# Antibody swaps against general stress protein CsbD

The target is general stress protein CsbD from Alphaproteobacteria: MMNWTDLTKDWSAACERAKRRFPNLRDKDMMRVLKDRKGFEAYLAERHQLTMNEAHEEVEDFLFTEGLNREFSSAALSK

The starting antibody Fv, numbered sequentially along each chain: VH: EVQLQESGTELVKPGASVKISCKASGYTLYFGYFHWVKQRPEQGLEWIGYINSNTGNTKYNEKFKVKATLTADQSSSTAYMQLNSLTSEDSAVYFCKRPFLGRGVLEYWGQGTTLTVSS VL: DIELTQSPSSLSASLGGKVTITCKASQDIFKLSGWYQHKPGKGPRLLIHYTDELQPGIPSRFRGSGSGRDYSFSISNLEGGDIATYYCLQAYDDMTFGGGTKLEIK

Predicted starting complex, target first:
């Protein structure tokens, strides 16, 4: 299962999918808000009119989906 | 355009159960969250919990965990709240609300459902 | 549970005046604070999200501020349409509403 460190280590790989999922992200904020997961969840709550519970739920789902994307891409390259 | 339509006013007897609905219609929304809020004149506003209609996930205020059961029907964009073992303390106006990510309004509320529990 | 202590419970003010309502949280809520207006017969209306972010269509005479545990809300240039009950909100851990402030205008 992907963790926050894995996601943010190669943010460019996930960046466009994150922007489509969370349209109110601003590029200028990413260096600051990606430092830790809770900070990013608070940023999502601010930018998308969510509670902290909702933002946490959205990040959980995003990490799950991104983990699947990397598994599929890895499997395809192996073949 | 975006609307949250709650079910009508209910008059019920103590000990009964009731199921209140909240139907979302209009513009497509990014998030599936439906929150429920209890309003009584002397006690103000209390958050009951939410359901994510896209996943079925729920979160409850501990105070309401036994009293309320939240469900949703994704295909009809409708959330439901069942209130059990009704007492006079459950007489209130119940609102549903959703986050809305779109033009203008960023949060939308139903019109409220008035529940009266009397013998 | 995060408790919100909202003060005062009621206010009376004049047209064109200014009022300030405060809300103290039992712990840091990291600016996940908001303010609602509630009029009888209508659903609550969100005025301010994330401490100081006005919702679309809300005039700038409504203002929010604060950090940590201490938050405040003000209405300037009061109009008759501002007669309502106002609630603070925290959204950091579940949702909690303050006790409300009933505003009357003479």
């Amino acid at each position: 299962m992907m963790n926050w460190t894995d996601l943010t280590k190669d943010w460019s790989a996930a960046c466009e999918r994150a922007k489509r999922r969370f349209p109110n992200l601003r590029d200028k904020d990413m260096m600051r808000v990606l430092k830790d997961r809770k900070g990013f969840e608070a940023y999502l709550a601010e930018r998308h009119q969510l509670t902290m519970n909702e933002a946490h739920e959205e990040v959980e789902d995003f990490l799950f989906t991104e983990g699947l994307n990397r598994e599929f891409s890895s499997a395809a390259l192996s073949k | 355009e975006v609307q949250l339509q709650e079910s009508g006013t209910e008059l019920v007897k103590p000990g009964a159960s009731v199921k209140i609905s909240c139907k979302a219609s209009g513009y497509t929304l990014y998030f599936g969250y439906f929150h429920w809020v209890k309003q009584r004149p002397e006690q103000g506003l209390e958050w009951i919990g939410y359901i994510n209609s896209n996943t079925g996930n729920t979160k409850y205020n501990e105070k309401f965990k036994v009293k309320a059961t939240l469900t949703a029907d994704q295909s009809s964009s409708t959330a439901y709240m069942q209130l059990n073992s009704l007492t006079s303390e459950d007489s209130a106006v119940y609102f549903c609300k959703r986050p809305f990510l779109g033009r203008g309004v960023l949060e939308y509320w139903g019109q409220g459902t008035t529940l009266t529990v009397s013998s | 549970d995060i408790e919100l202590t909202q003060s005062p419970s009621s206010l009376s003010a004049s047209l064109g005046g200014k009022v300030t309502i405060t809300c103290k949280a039992s712990q840091d809520i990291f600016k996940l604070s908001g303010w609602y207006q509630h009029k009888p017969g209508k659903g609550p209306r969100l005025l301010i999200h994330y401490t100081d972010e006005l919702q679309p269509g809300i005039p700038s005479r409504f203002r929010g501020s604060g950090s940590g545990r201490d938050y405040s809300f003000s209405i300037s240039n009061l109009e008759g349409g501002d007669i309502a009950t106002y609630y603070c909100l925290q959204a950091y851990d579940d949702m909690t509403f303050g006790g409300g402030t009933k505003l009357e205008i003479k």

None of these antibodies has been made or assayed, so every structure and outcome is a prediction.

## Heavy-chain L106->Q, light-chain Y50->E

Can polar residues replace L106, which rests against target Q49, and Y50, which meets target E46? The mutant ranks lower than the template, the best design so far. It cannot be placed reliably; repulsion between the new glutamate and E46 may contribute.

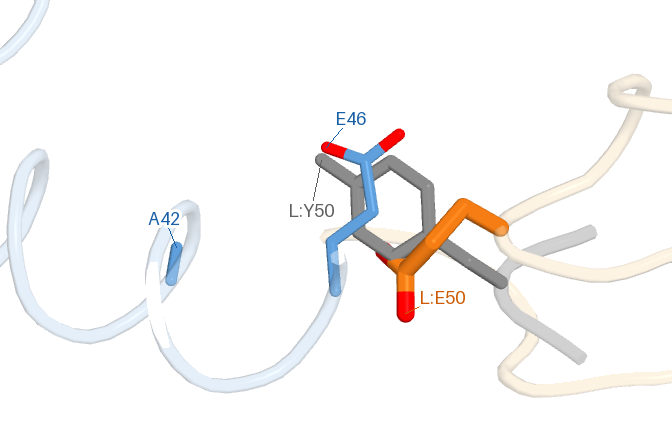
Light-chain Y50->E near target A42 and E46, with the old side chain gray, the new orange and the target blue. Each close-up shows one of several predicted models, with close polar atoms joined by dashes; the text follows the consensus of the predictions, so the two can differ.

## Heavy-chain H35->Y

H35 hydrogen-bonds to target E54; can tyrosine do that job? This mutant ranks far lower. Its position on the target is uncertain, perhaps because the larger ring does not fit.

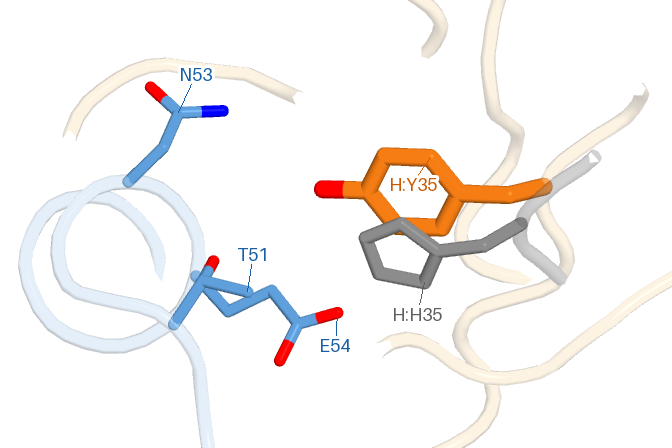
Heavy-chain H35->Y near target T51, N53 and E54.

## Light-chain A91->R

What happens when arginine replaces A91, which touches target T51 and shares a backbone hydrogen bond with M52? The mutant ranks higher and becomes the template. Arginine keeps those contacts and hydrogen-bonds to target Q49 and the backbone of A45 and L50, probably benefiting from its reach.

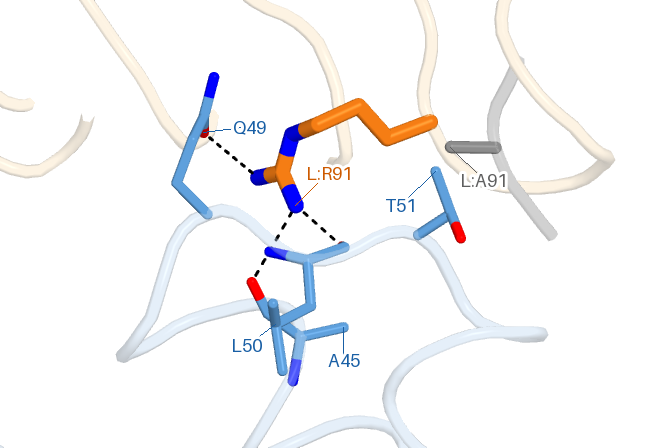
Light-chain A91->R with target A45, Q49, L50 and T51.

## Heavy-chain L101->H

L101 only grazes target R21 and P23, so does its identity matter? With histidine, the design ranks lower. The ring finds no lasting contact, and a nonpolar side chain may better suit the proline.

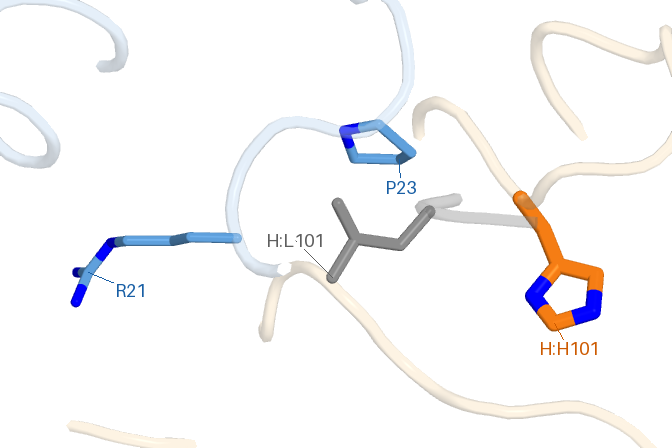
Heavy-chain L101->H near target R21 and P23.

## Heavy-chain Y33->R and T55->K

Y33 lies against target L50, E54, E57 and E58, hydrogen-bonding to E58 and the E54 backbone, while T55 brushes E57. Does this acidic patch favor positive charges? The ranking is about level, and the template stays. R33 forms salt bridges with those glutamates, and K55 with target D61, but losing tyrosine's hydrogen bonds and L50 contact may offset them.

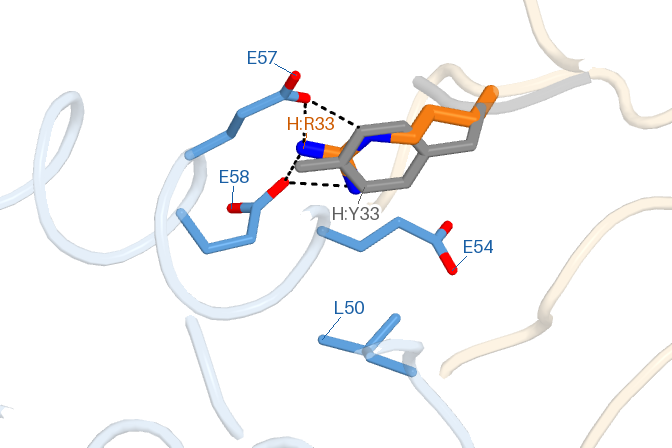
Heavy-chain Y33->R with target L50, E54, E57 and E58.

## Light-chain S33->H and M95->L

S33 has no consistent target contact, and M95 skims target T51. What does changing both do? It yields a new template that ranks higher. H33 stays off the target, while L95 settles against T51. Closer packing may help, though neither swap is tried alone.

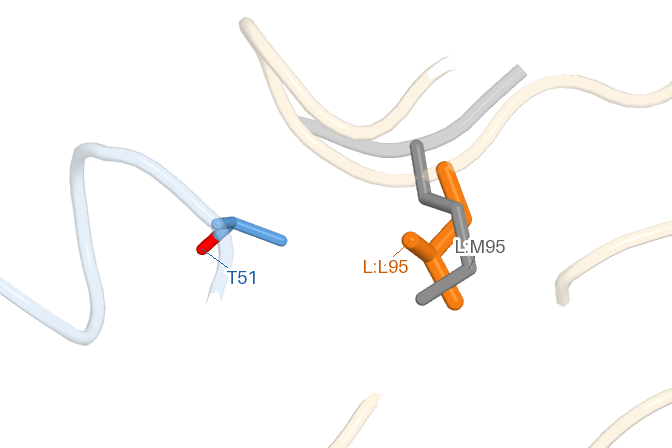
Light-chain M95->L beside target T51.

## Heavy-chain F100->V, light-chain D93->I and D94->Q

Do peripheral residues count? F100 has no stable contact, D93 grazes target N53, and D94 grazes T51 and N53. The mutant ranks higher, and all three swaps carry forward. Only Q94 touches the target, faintly, so contacts do not explain the gain. Shedding negative charge near an acidic surface might.

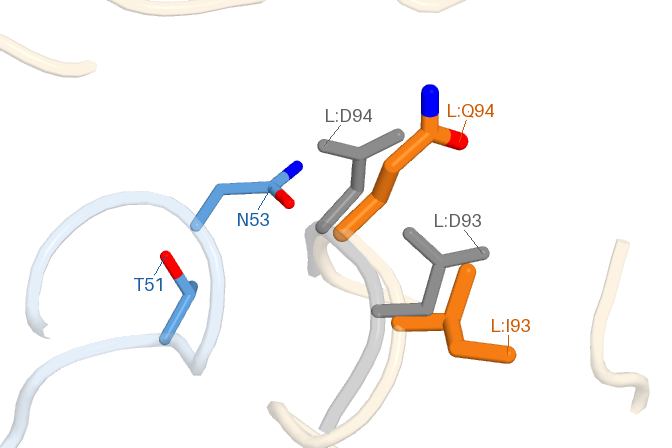
Light-chain D93->I and D94->Q near target T51 and N53.

## Heavy-chain Y33->R, N52->H and G102->D

How does replacing Y33 on the acidic patch fare alongside changes to N52, hydrogen-bonded to target E57, and G102, whose backbone bonds to target N24? The combination ranks far lower. R33 forms its salt bridges again, but both hydrogen bonds vanish. Since R33 was tolerated earlier, the other swaps are likelier causes.

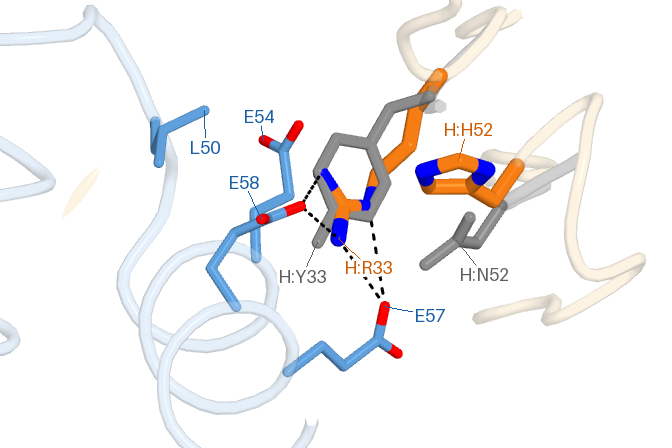
Heavy-chain Y33->R and N52->H with target L50, E54, E57 and E58.

## Heavy-chain F31->I and P99->G, light-chain H33->L

F31 nestles among target F22, H48, L50 and E58, P99 touches L50, and H33 makes no regular contact. Will smaller side chains serve? The result ranks far below the template. None of the replacements holds a target contact, suggesting that lost packing around L50 is costly.

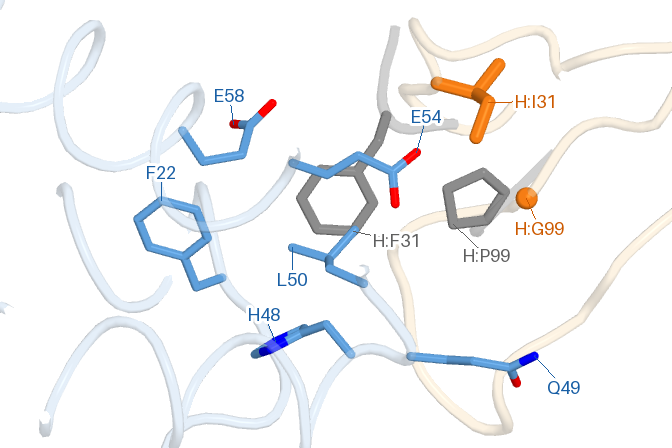
Heavy-chain F31->I and P99->G near target F22, H48, Q49, L50, E54 and E58.

## Heavy-chain N52->L, light-chain L32->I

N52 bonds to target E57, and L32 sits against target A45 and M52. Can leucine and isoleucine stand in? This pair ranks far lower, with no dependable binding position. Leucine cannot supply asparagine's hydrogen bond, and isoleucine branches differently; either could matter.

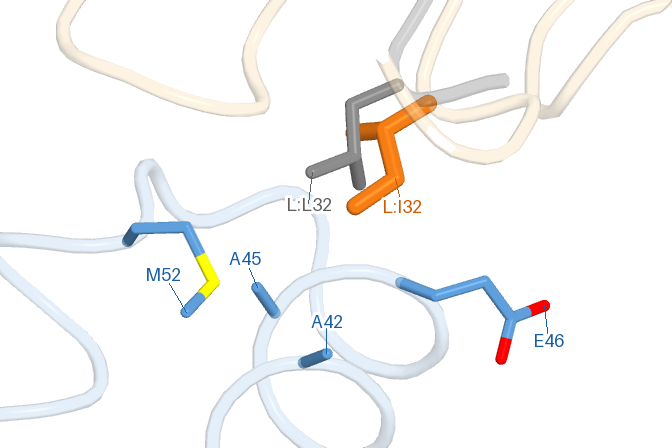
Light-chain L32->I near target A42, A45, E46 and M52.

## Heavy-chain F31->Y, G102->Y and L106->F

Is there room for bulkier residues at F31, beside target F22, H48, L50 and E58, at G102, bonded to N24, and at L106, against Q49? The mutant ranks much lower. F106 keeps Q49, but Y31 loses F22 and H48, and Y102 loses N24. Either loss could contribute.

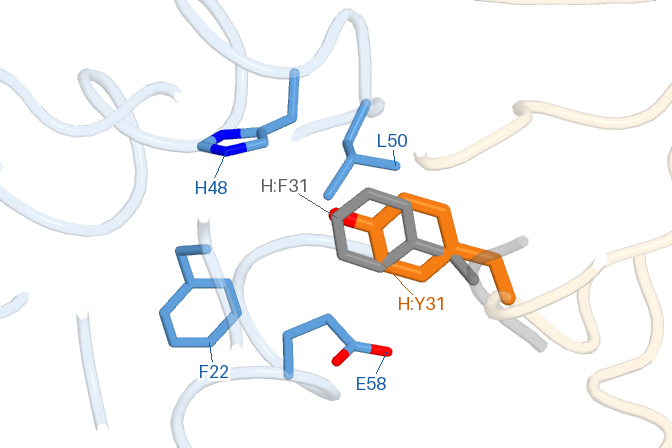
Heavy-chain F31->Y with target F22, H48, L50 and E58.

## Heavy-chain G102->I

G102 bonds to target N24 through its backbone, so can it carry a side chain? This swap alone ranks far lower. The N24 bond disappears, along with heavy-chain R103's bond to the target P23 backbone, as in both earlier mutants here. Glycine probably permits a loop shape that larger residues resist.

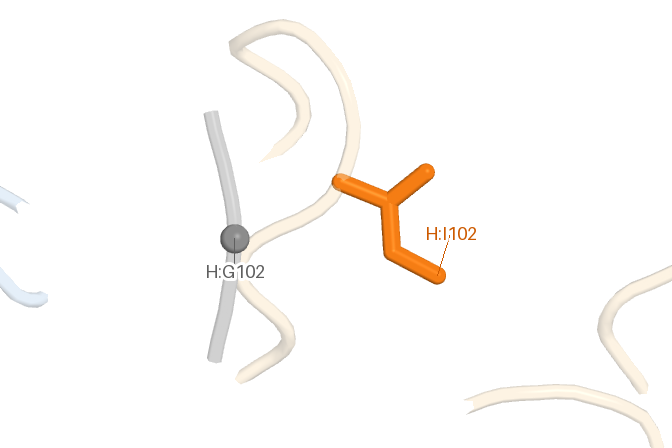
Heavy-chain G102->I, with the old binder overlaid on the new pose and no target residue near enough to draw.

## Light-chain R91->S, Y92->F and L95->I

R91 hydrogen-bonds to target A45, Q49 and L50, Y92 touches M52, and L95 touches T51. How sensitive is this loop? The mutant ranks about the same, leaving the template unchanged. F92 and I95 preserve the packing. S91 gives up arginine's bonds but pairs with the M52 backbone, and light-chain H49 bonds to the target E46 backbone, possibly compensating.

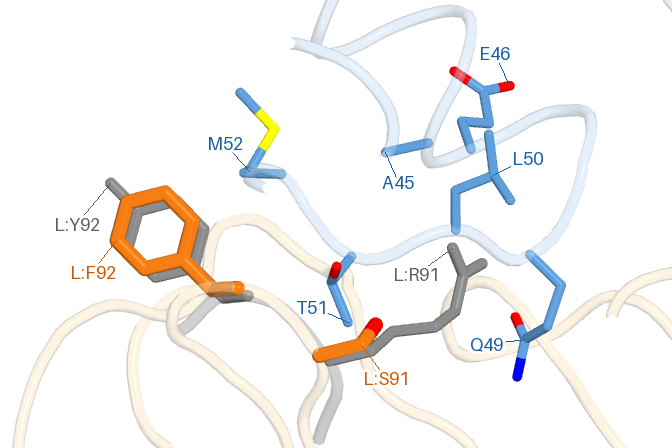
Light-chain R91->S and Y92->F with target A45, E46, Q49, L50, T51 and M52.

## Light-chain L32->I, Y50->R and L89->I

L32 meets target A45 and M52, Y50 meets E46, and L89 brushes Q49. What do two isoleucines and a positive charge bring? The design ranks far lower. R50 forms a salt bridge with E46, but neither isoleucine holds a contact, and the antibody shifts, losing its bonds to target P23 and N24. That disruption may outweigh the bridge.

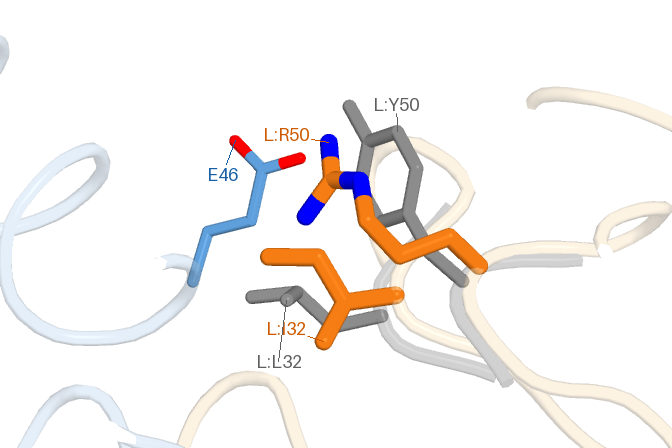
Light-chain Y50->R and L32->I near target E46, with the old binder overlaid on the new pose.

## Heavy-chain R103->E, light-chain R91->A

Are these arginines replaceable, with R103 bonded to the target P23 backbone and R91 to A45, Q49 and L50? Without them, the mutant ranks far lower. A91 regains its original contacts, E103 makes none that last, and heavy-chain G102 loses target N24. Reverting position 91 may cost something, and so may the charge reversal.

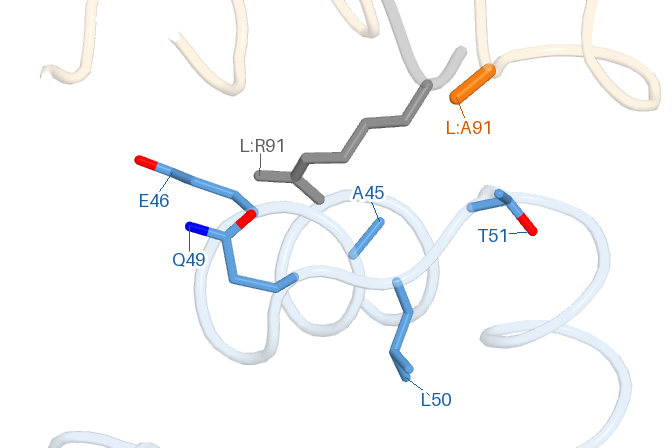
Light-chain R91->A with target A45, E46, Q49, L50 and T51.

## What this target wants

The best design carries heavy-chain F100->V and light-chain S33->H, A91->R, D93->I, D94->Q and M95->L. It ranks far higher than the start, with a confidently predicted interface.

Its sequence: VH: EVQLQESGTELVKPGASVKISCKASGYTLYFGYFHWVKQRPEQGLEWIGYINSNTGNTKYNEKFKVKATLTADQSSSTAYMQLNSLTSEDSAVYFCKRPVLGRGVLEYWGQGTTLTVSS VL: DIELTQSPSSLSASLGGKVTITCKASQDIFKLHGWYQHKPGKGPRLLIHYTDELQPGIPSRFRGSGSGRDYSFSISNLEGGDIATYYCLQRYIQLTFGGGTKLEIK

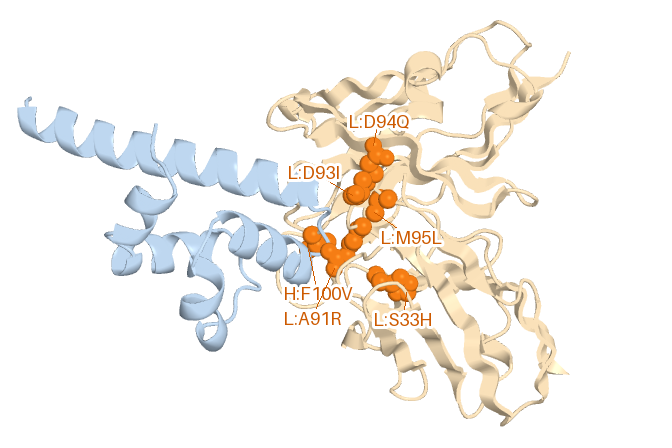
The final complex, with the target pale blue, the binder pale orange and side chains changed from the start as orange spheres.

The predictions favor nonpolar packing around target L50, from heavy-chain F31, Y33 and P99, and hydrogen-bond donors facing target E54, E57 and E58, from heavy-chain Y33, H35, Y50 and N52. At target P23 and N24, they favor heavy-chain leucine at 101, glycine at 102 and arginine at 103.

Along target A45 to M52, they favor light-chain L32 and hydrophobic side chains at 92 and 95. Arginine beats alanine at light-chain 91, though serine holds level when accompanied by other swaps.

They argue against tyrosine at heavy-chain 35 and bulk at heavy-chain 102. Less certainly, since these swaps only come in groups, avoid isoleucine at light-chain 32, replacing heavy-chain F31 or N52, and adding acidic residues. Extra salt bridges are no guarantee of stronger predicted binding when existing packing and hydrogen bonds are lost.